# Side-chain swaps in a nanobody against dihydrofolate reductase

A phenylalanine on a strand of dihydrofolate reductase from Rhodospirillales marked the site studied here, alongside a proline-containing loop and several charged side chains. All structures were predicted, and every outcome rests on computed scoring of their interfaces rather than on measurement.

Target sequence: MLISLIVAAAANDVIGRDGQLPWHLPGDLRRFKQLTLGKPILMGRKTWESLPRRPLPGRDNLVISRGGMLGEHDGARWFTGLGAAVAWAQGSGAAELCVIGGAALFRETLPIADRLHLTRVESAVEGDTFMPPVGPDWAEVWSSAPLEENGLFYRYIDFEKAGG

Starting nanobody: QVKLEESGGGLVQAGGSLRLSCAASGRTFGINVMGWFRQTPGKERELVAAISWSGGRTHYADSVKGRFTISRDNAKSTVYLQMNSLKPEDTAVYYCAAYDGEVQTDYWGPGTQVTVSS

Here is the predicted structure of the unmutated complex.
């Protein structure tokens, strides 16, 4: 099973402010849907609470929460830790697990991930939540031409684990 | 199909200037951003500058701010990169790129070499 991280980050690595994205990029939402539809998505509780609708349709929604009720509820499957969530996705026969945030989960999954789908917002923005450092083991394998929406330039960059 | 073609590269002394052109031909009505990337051997492509088609908004990499200017001529479907105060580290192949938002497809030119001698 492949593990992919899917994240939008500003030039200063901001990924959130006050529990929300600090931008509105409809084109990025379409790409997110294209990358994740029909695949399990894994997130922390704060990311779950930030979703515009819960659960996101057409995808198994997997949520990590240390203090919550386990199992199926609220249209999602709940786990206390990463190991159990990954095991469930593997046992379901998924070819790919998509990690969608937040920062703590990205930090925990970067060592075991195979792919990173980054949306680079080409400006520094104010925020309180940051993408963890992506180490030298990651190689850019594709980059899109630049896009612009709502006064922000952005582009897509795909990375794979180098040397692997 | 969109075809992009760069011109204006070459050899220049440090502190000098060059102007790159990127002509777009074919079905260009869906293009809403054009930009310039550069790449040195063994390194990743770097976005240098971008310009929105409809609003005239521009973006520059920090390494080129104040030295490079992107502009457009919509009647000619052409984007320009004016490069001033060139440094040896600006030596790269420069690529023009465009995104077509209607079909969600990007297009790239073949590239033009810029070499800045010390």
């Amino acid at each position: 099973m492949l593990i992919s991280l899917i994240v939008a980050a500003a030039a200063n690595d901001v990924i959130g402010r006050d529990g929300q994205l600090p931008w509105h990029l409809p084109g990025d939402l379409r790409r997110f849907k294209q990358l994740t539809l029909g695949k399990p998505i894994l997130m922390g509780r704060k990311t779950w609470e930030s979703l515009p609708r819960r659960p996101l349709p057409g995808r198994d929604n997997l949520v990590i929460s240390r203090g919550g009720m386990l199992g199926e509820h609220d249209g999602a499957r709940w786990f206390t830790g990463l190991g159990a969530a990954v095991a469930w996705a593997q046992g379901s026969g998924a070819a790919e697990l998509c990690v969608i945030g937040g920062a703590a989960l990205f930090r925990e999954t970067l060592p075991i991930a195979d792919r990173l789908h980054l949306t680079r917002v080409e400006s520094a923005v104010e925020g309180d939540t940051f993408m963890p450092p992506v180490g030298p083991d990651w190689a850019e394998v594709w980059s899109s031409a630049p896009l612009e929406e709502n006064g922000l330039f952005y582009r897509y960059i795909d990375f794979e684990k180098a040397g692997g | 199909q969109v075809k992009l073609e760069e011109s204006g590269g070459g050899l220049v002394q440090a502190g000098g200037s060059l102007r790159l052109s990127c002509a777009a031909s074919g079905r260009t009505f869906g293009i809403n951003v054009m930009g310039w990337f550069r790449q040195t051997p063994g390194k990743e492509r770097e976005l240098v500058a971008a310009i929105s088609w409809s609003g005239g908004r521009t973006h520059y990499a920090d390494s080129v701010k104040g030295r490079f200017t992107i502009s457009r001529d919509n009647a000619k479907s052409t984007v320009y990169l004016q490069m001033n105060s060139l440094k040896p580290e600006d030596t790269a192949v420069y690529y023009c790129a465009a995104y077509d938002g209607e079909v969600q497809t990007d297009y790239w030119g073949p590239g033009t070499q810029v070499t800045v001698s010390s």

Residues are numbered sequentially along each chain, not by an antibody scheme. In the starting model, binder V33, A50, R57 and H59 surrounded that phenylalanine, target F153, while binder F37, A97, Y99 and D106 lay along target A145 to L147. Each mutant was compared with the best design so far, called the template.

## T to V at position 58

Swapping T to V at position 58, in CDR2, left predicted affinity about unchanged. Both side chains only grazed target F153, which suggests that the hydroxyl contributed little at the interface. The template kept T58.

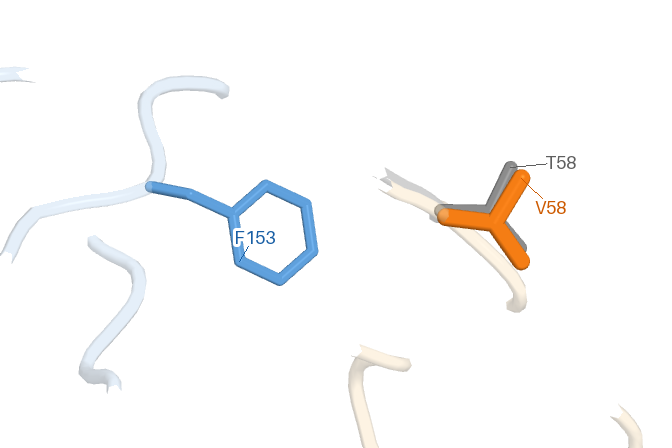
T to V at position 58 beside target F153, with the old side chain gray, the new one orange and the target blue. In every panel, a dashed line is a polar contact in that particular model; a bond that most other predictions lack is treated as absent in the text.

## V to L at position 33 and D to L at position 106

The mutant with V to L at position 33 (CDR1) and D to L at position 106 (CDR3) scored far below the template. Binder V33 had nestled against target P146, L147, E148 and F153, and binder D106 had hydrogen-bonded to the backbone of target A145. The mutant could not be placed reliably. Crowding at 33 or the missing polar group at 106 may have been responsible.

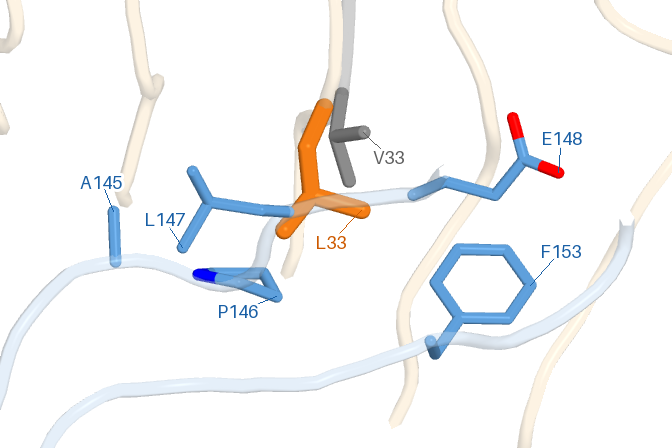
V to L at position 33, overlaid on the template's pose, with target A145 to E148 and F153.

## A to V at position 50

With A to V at position 50, in CDR2, predicted affinity decreased sharply. The alanine methyl had rested against target P146 and F153, whereas valine gave no dependable binding geometry. The space there was probably too tight for a branched side chain.

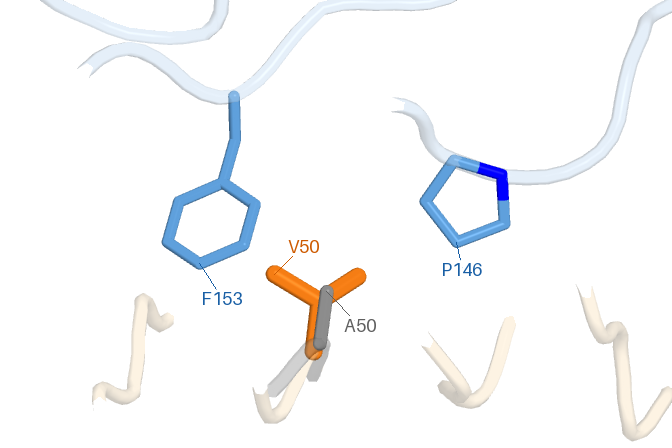
A to V at position 50 with target P146 and F153.

## A to T at position 50 and Q to V at position 104

Combining A to T at position 50 with Q to V at position 104 (CDR3) put the mutant far behind in the prediction. Its placement was uncertain. Binder Q104 had only brushed target R30 and Q34, so the branched threonine beside target P146 and F153 seemed the likelier cause, although the swaps were not separated.

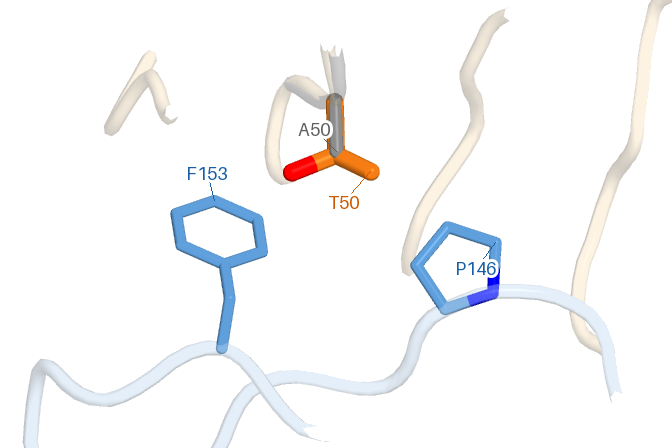
A to T at position 50, overlaid on the template's pose, with target P146 and F153.

## Y to F at position 99 and Q to S at position 104

Two CDR3 swaps, Y to F at position 99 and Q to S at position 104, greatly decreased predicted affinity. Binder Y99 had leaned on target L147, and no convincing complex emerged for the mutant. Since phenylalanine retains the ring and binder Q104 was peripheral, the contacts did not explain the loss.

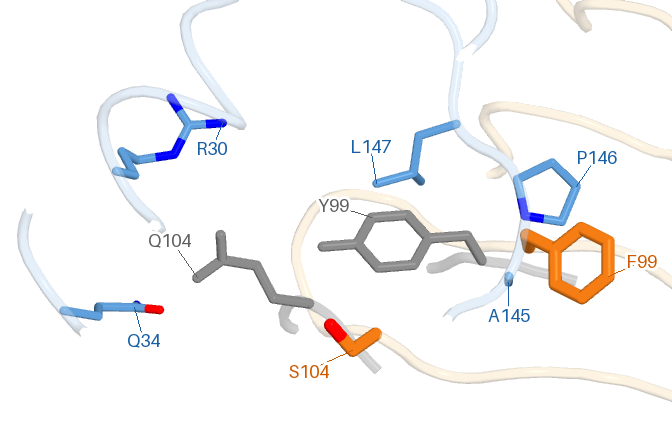
Y to F at position 99 and Q to S at position 104, with target R30, Q34 and A145 to L147.

## V to L at position 33 and Y to I at position 99

V to L at position 33, paired with Y to I at position 99, scored far below the template. Both original residues had touched target L147, and the mutant found no well-defined position. The replacements were hydrophobic, so shape may have mattered more than greasiness on this patch.

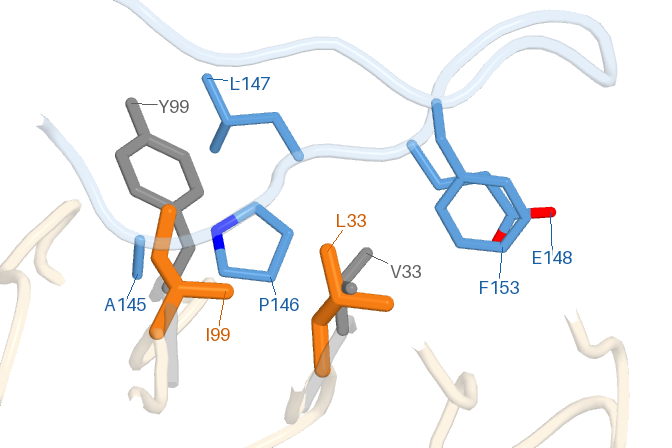
V to L at position 33 and Y to I at position 99, with target A145 to E148 and F153.

## S to F at position 52 and R to M at position 57

Predicted affinity decreased steeply after the CDR2 swaps S to F at position 52 and R to M at position 57. Binder S52 had skimmed target E148 and F153, while binder R57 had formed a salt bridge with E148 and lain against target G151 and F153. The mutant lacked a trustworthy pose. Methionine cannot replace the charge pair and phenylalanine adds considerable bulk, so either could have contributed.

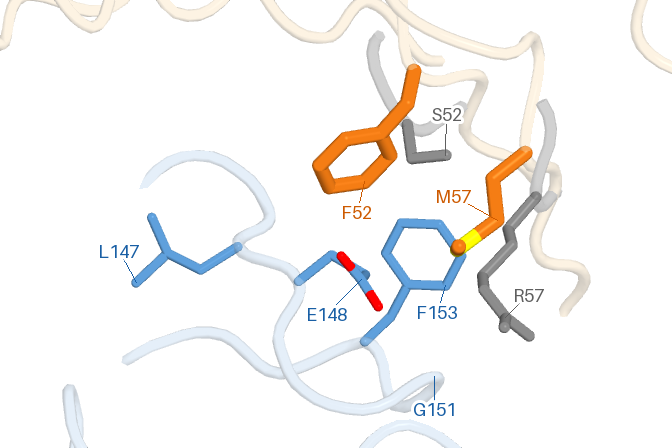
S to F at position 52 and R to M at position 57, with target L147, E148, G151 and F153.

## S to Y at position 52

The single swap of S to Y at position 52 came out far behind in the prediction. Serine had sat at the edge of target E148 and F153, but with tyrosine the binder could not be positioned with confidence. A light contact apparently did not mean there was room for a ring.

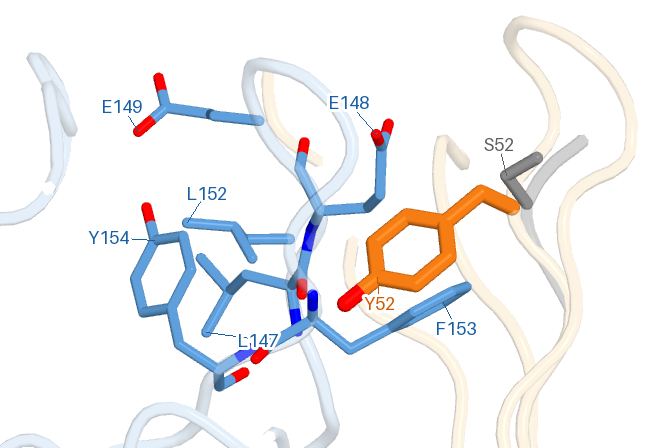
S to Y at position 52, overlaid on the template's pose, with target L147 to E149 and L152 to Y154.

## F to S at position 29 and V to R at position 103

Predicted affinity increased with F to S at position 29 (CDR1) and V to R at position 103 (CDR3). Neither position touched the target consistently before or after, so direct contacts offered no explanation. Both swaps replaced hydrophobic side chains with polar ones and might have altered loop conformation. The pair was carried forward as the new template.

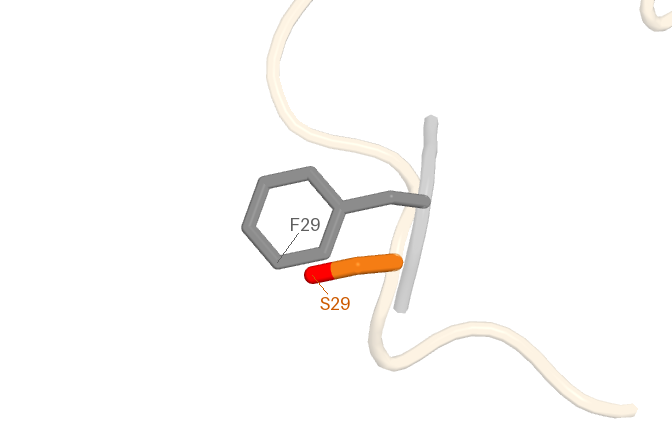
F to S at position 29, with no target residue near enough to be drawn.

## D to N at position 106

The mutant with D to N at position 106 scored above the template. Aspartate had contacted target S144 and A145 and hydrogen-bonded to the A145 backbone. Asparagine kept that bond and the S144 contact, and also bonded to the backbone of target S143, plausibly because an amide can donate hydrogen bonds as well as accept them. Binder Y99 gained contact with target W142 and S144, while binder E44 no longer rested on target E140. N106 entered the template.

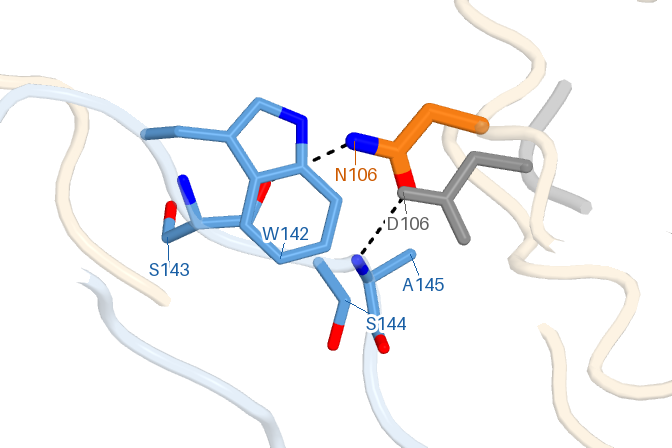
D to N at position 106 with target W142 to A145.

## S to V at position 52 and Y to I at position 99

Together, S to V at position 52 and Y to I at position 99 caused a large decrease in predicted affinity. In this template binder Y99 spread across target W142, S144, A145, L147 and Y156, and binder S52 still grazed target E148 and F153. The mutant had no reliable placement. Isoleucine may have covered the ring's surface poorly, or valine may have crowded CDR2.

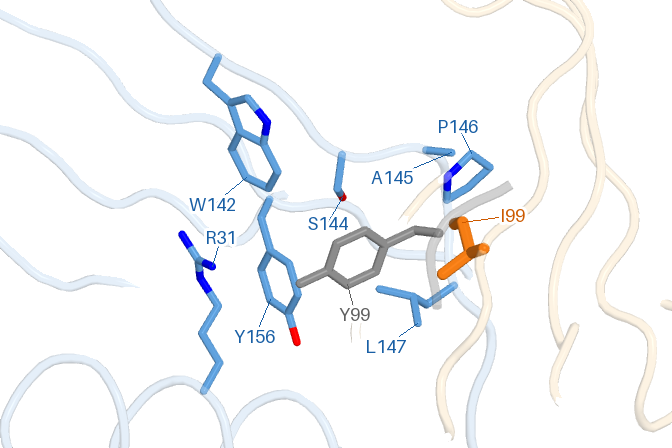
Y to I at position 99, overlaid on the template's pose, with target W142, S144 to L147 and Y156.

## Y to G at position 99

Changing Y to G at position 99 left the mutant far behind in the prediction. The tyrosine's broad contact shrank to glancing approaches to target A145, P146 and L147. Binder N106 lost its bond to target S143, and binder L47 lost contact with target P146. New contacts of binder A97 and N106 with target A145, and of binder E44 with target E140, did not compensate. Position 99 therefore appeared to need a side chain.

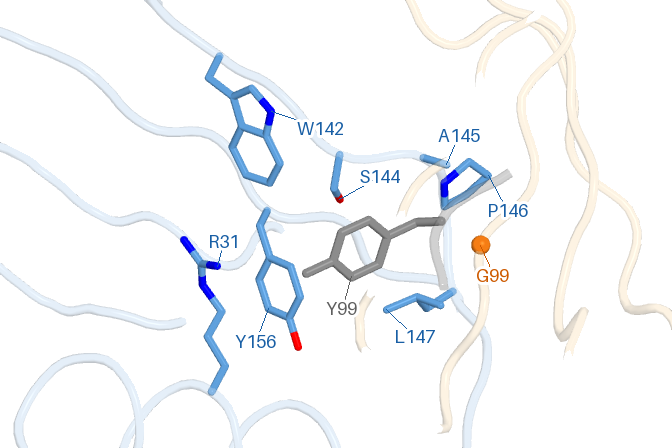
Y to G at position 99 with target W142, S144 to L147 and Y156.

## A to V at position 50 and G to A at position 101

A mutant carrying A to V at position 50 and G to A at position 101 (CDR3) scored far below the template. Valine retained the contacts with target P146 and F153, and position 101 still just reached target L147, but binder L47 parted from target P146. Valine may have wedged the surfaces apart, consistent with its earlier result alone, though a cost from binder A101 could not be excluded.

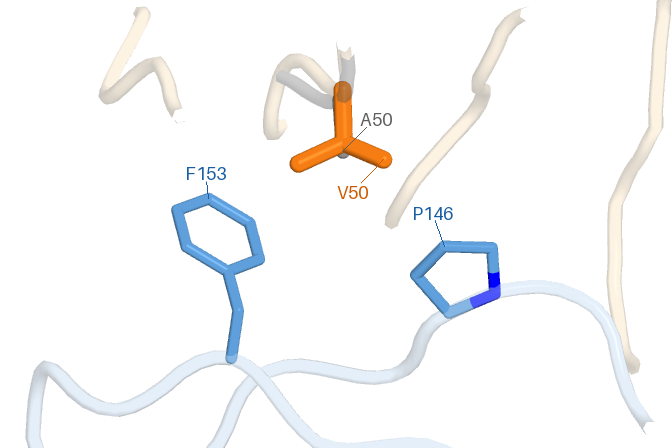
A to V at position 50 beside target P146 and F153.

## Q to G at position 104 and N to S at position 106

Q to G at position 104 with N to S at position 106 came out ahead in the prediction. Glycine gave up a faint contact with target Q34. Serine lost the bond to target S143 but kept the one to the A145 backbone, fitting against S144 and A145. Binder A97 and E44 regained target A145 and E140, respectively, while binder F37 lost target A145 and binder Y99 lost target W142 and S144.

A compact hydroxyl or a more flexible CDR3 may have improved the fit, but neither swap was tested alone. Both passed into the template.

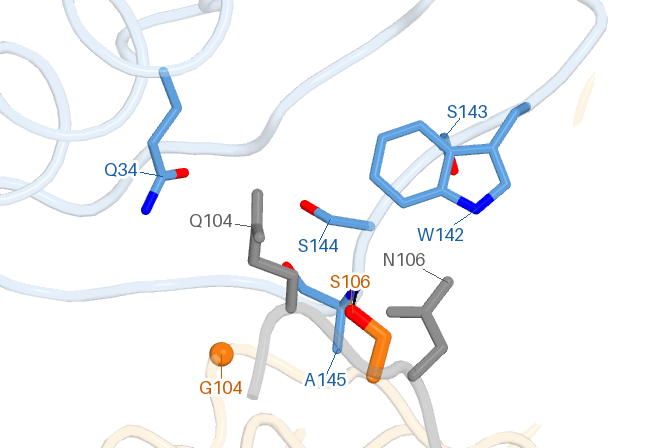
Q to G at position 104 and N to S at position 106, with target Q34 and W142 to A145.

## Y to I at position 99 and S to G at position 106

Predicted affinity decreased drastically with Y to I at position 99 and S to G at position 106. These swaps removed the ring beside target L147 and the hydroxyl beside target S144 and A145, and the modelled complex became uncertain. Either loss could have loosened CDR3 from the target loop.

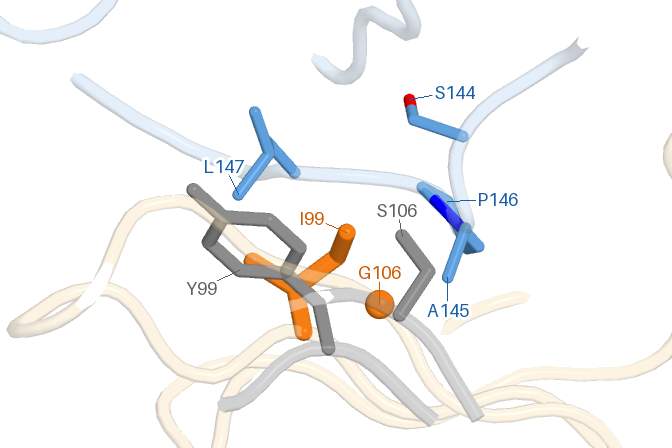
Y to I at position 99 and S to G at position 106, with target S144 to L147.

## Y to D at position 99

The mutant with Y to D at position 99 scored below the template. Aspartate still lay against target L147, as tyrosine had. A short, charged group was presumably a poorer partner for leucine than an aromatic ring.

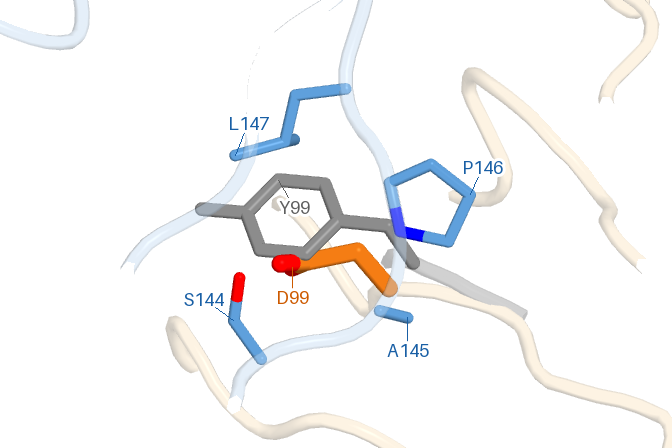
Y to D at position 99 with target S144 to L147.

## A to G at position 50

A to G at position 50 finished about level with the template in the prediction. Glycine lost contact with target P146 and only skimmed F153. Binder R57 no longer rested on target F153, nor binder E44 on target E140, but binder R45 gained a backbone hydrogen bond with target R155. Position 50 seemed to tolerate shrinking much better than enlargement. The template retained A50.

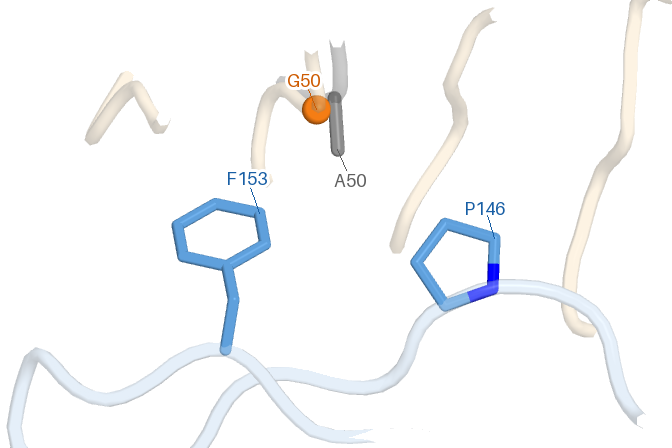
A to G at position 50 with target P146 and F153.

## S to Y at position 52 on the later template

On this template, S to Y at position 52 decreased predicted affinity by a wide margin. The binder adopted a different pose, in which tyrosine hydrogen-bonded to target N12 and lay against target E126, whereas serine had been near target E148 and F153. The new contacts probably reflected a ring that did not fit the original arrangement. The template kept S52.

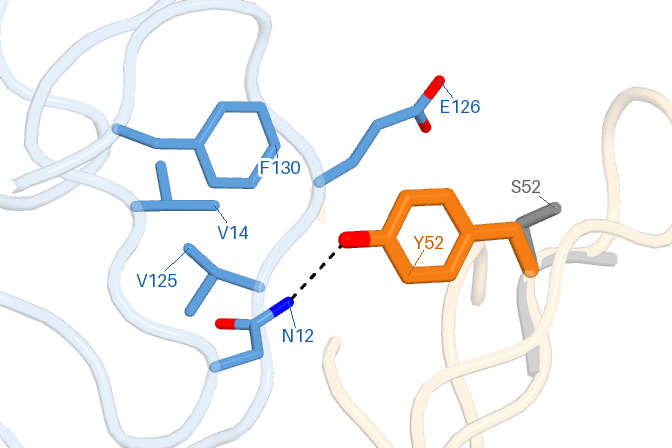
S to Y at position 52, with the template overlaid on the mutant's pose near target N12, V14, V125, E126 and F130.

## The resulting design

The best design carried F to S at position 29, V to R at position 103, Q to G at position 104 and D to S at position 106, the last by way of asparagine. It scored far above the starting nanobody, and its interface was predicted with confidence.

Final sequence: QVKLEESGGGLVQAGGSLRLSCAASGRTSGINVMGWFRQTPGKERELVAAISWSGGRTHYADSVKGRFTISRDNAKSTVYLQMNSLKPEDTAVYYCAAYDGERGTSYWGPGTQVTVSS

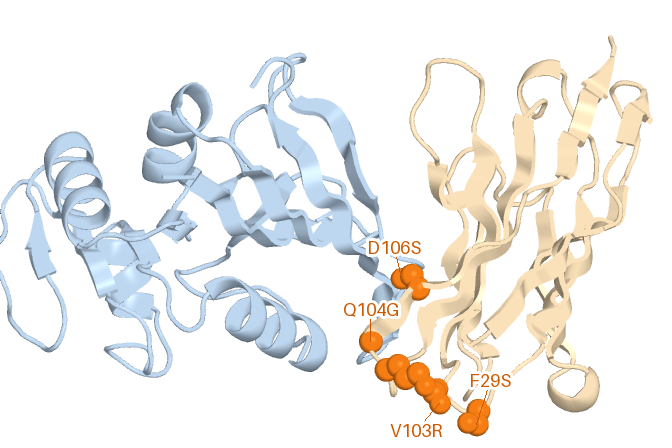
The whole final complex, with the target pale blue, the binder pale orange and the side chains that differ from the start as orange spheres.

## What the predictions favored

Around target P146 and F153, the predictions favored compact binder residues: valine at 33, alanine or glycine at 50 and serine at 52. Binder R57 paired with target E148 while resting on F153. Binder F37, L47 and H59 completed this surface but were never varied, and positions 33 and 57 were changed only alongside other swaps.

Along target S144 to L147, the preferred residues were tyrosine at 99, against the leucine, and a small, neutral polar side chain at 106, serine or asparagine, hydrogen-bonded to the A145 backbone. Binder S29, R103 and G104 made no steady target contact, and their individual value remained unresolved.

The predictions argued against branching at 50, aromatic bulk at 52 and replacing the tyrosine at 99. With less certainty, because the evidence came from paired swaps, they also disfavored enlarging 33, removing the charge at 57 and giving up the polar side chain at 106.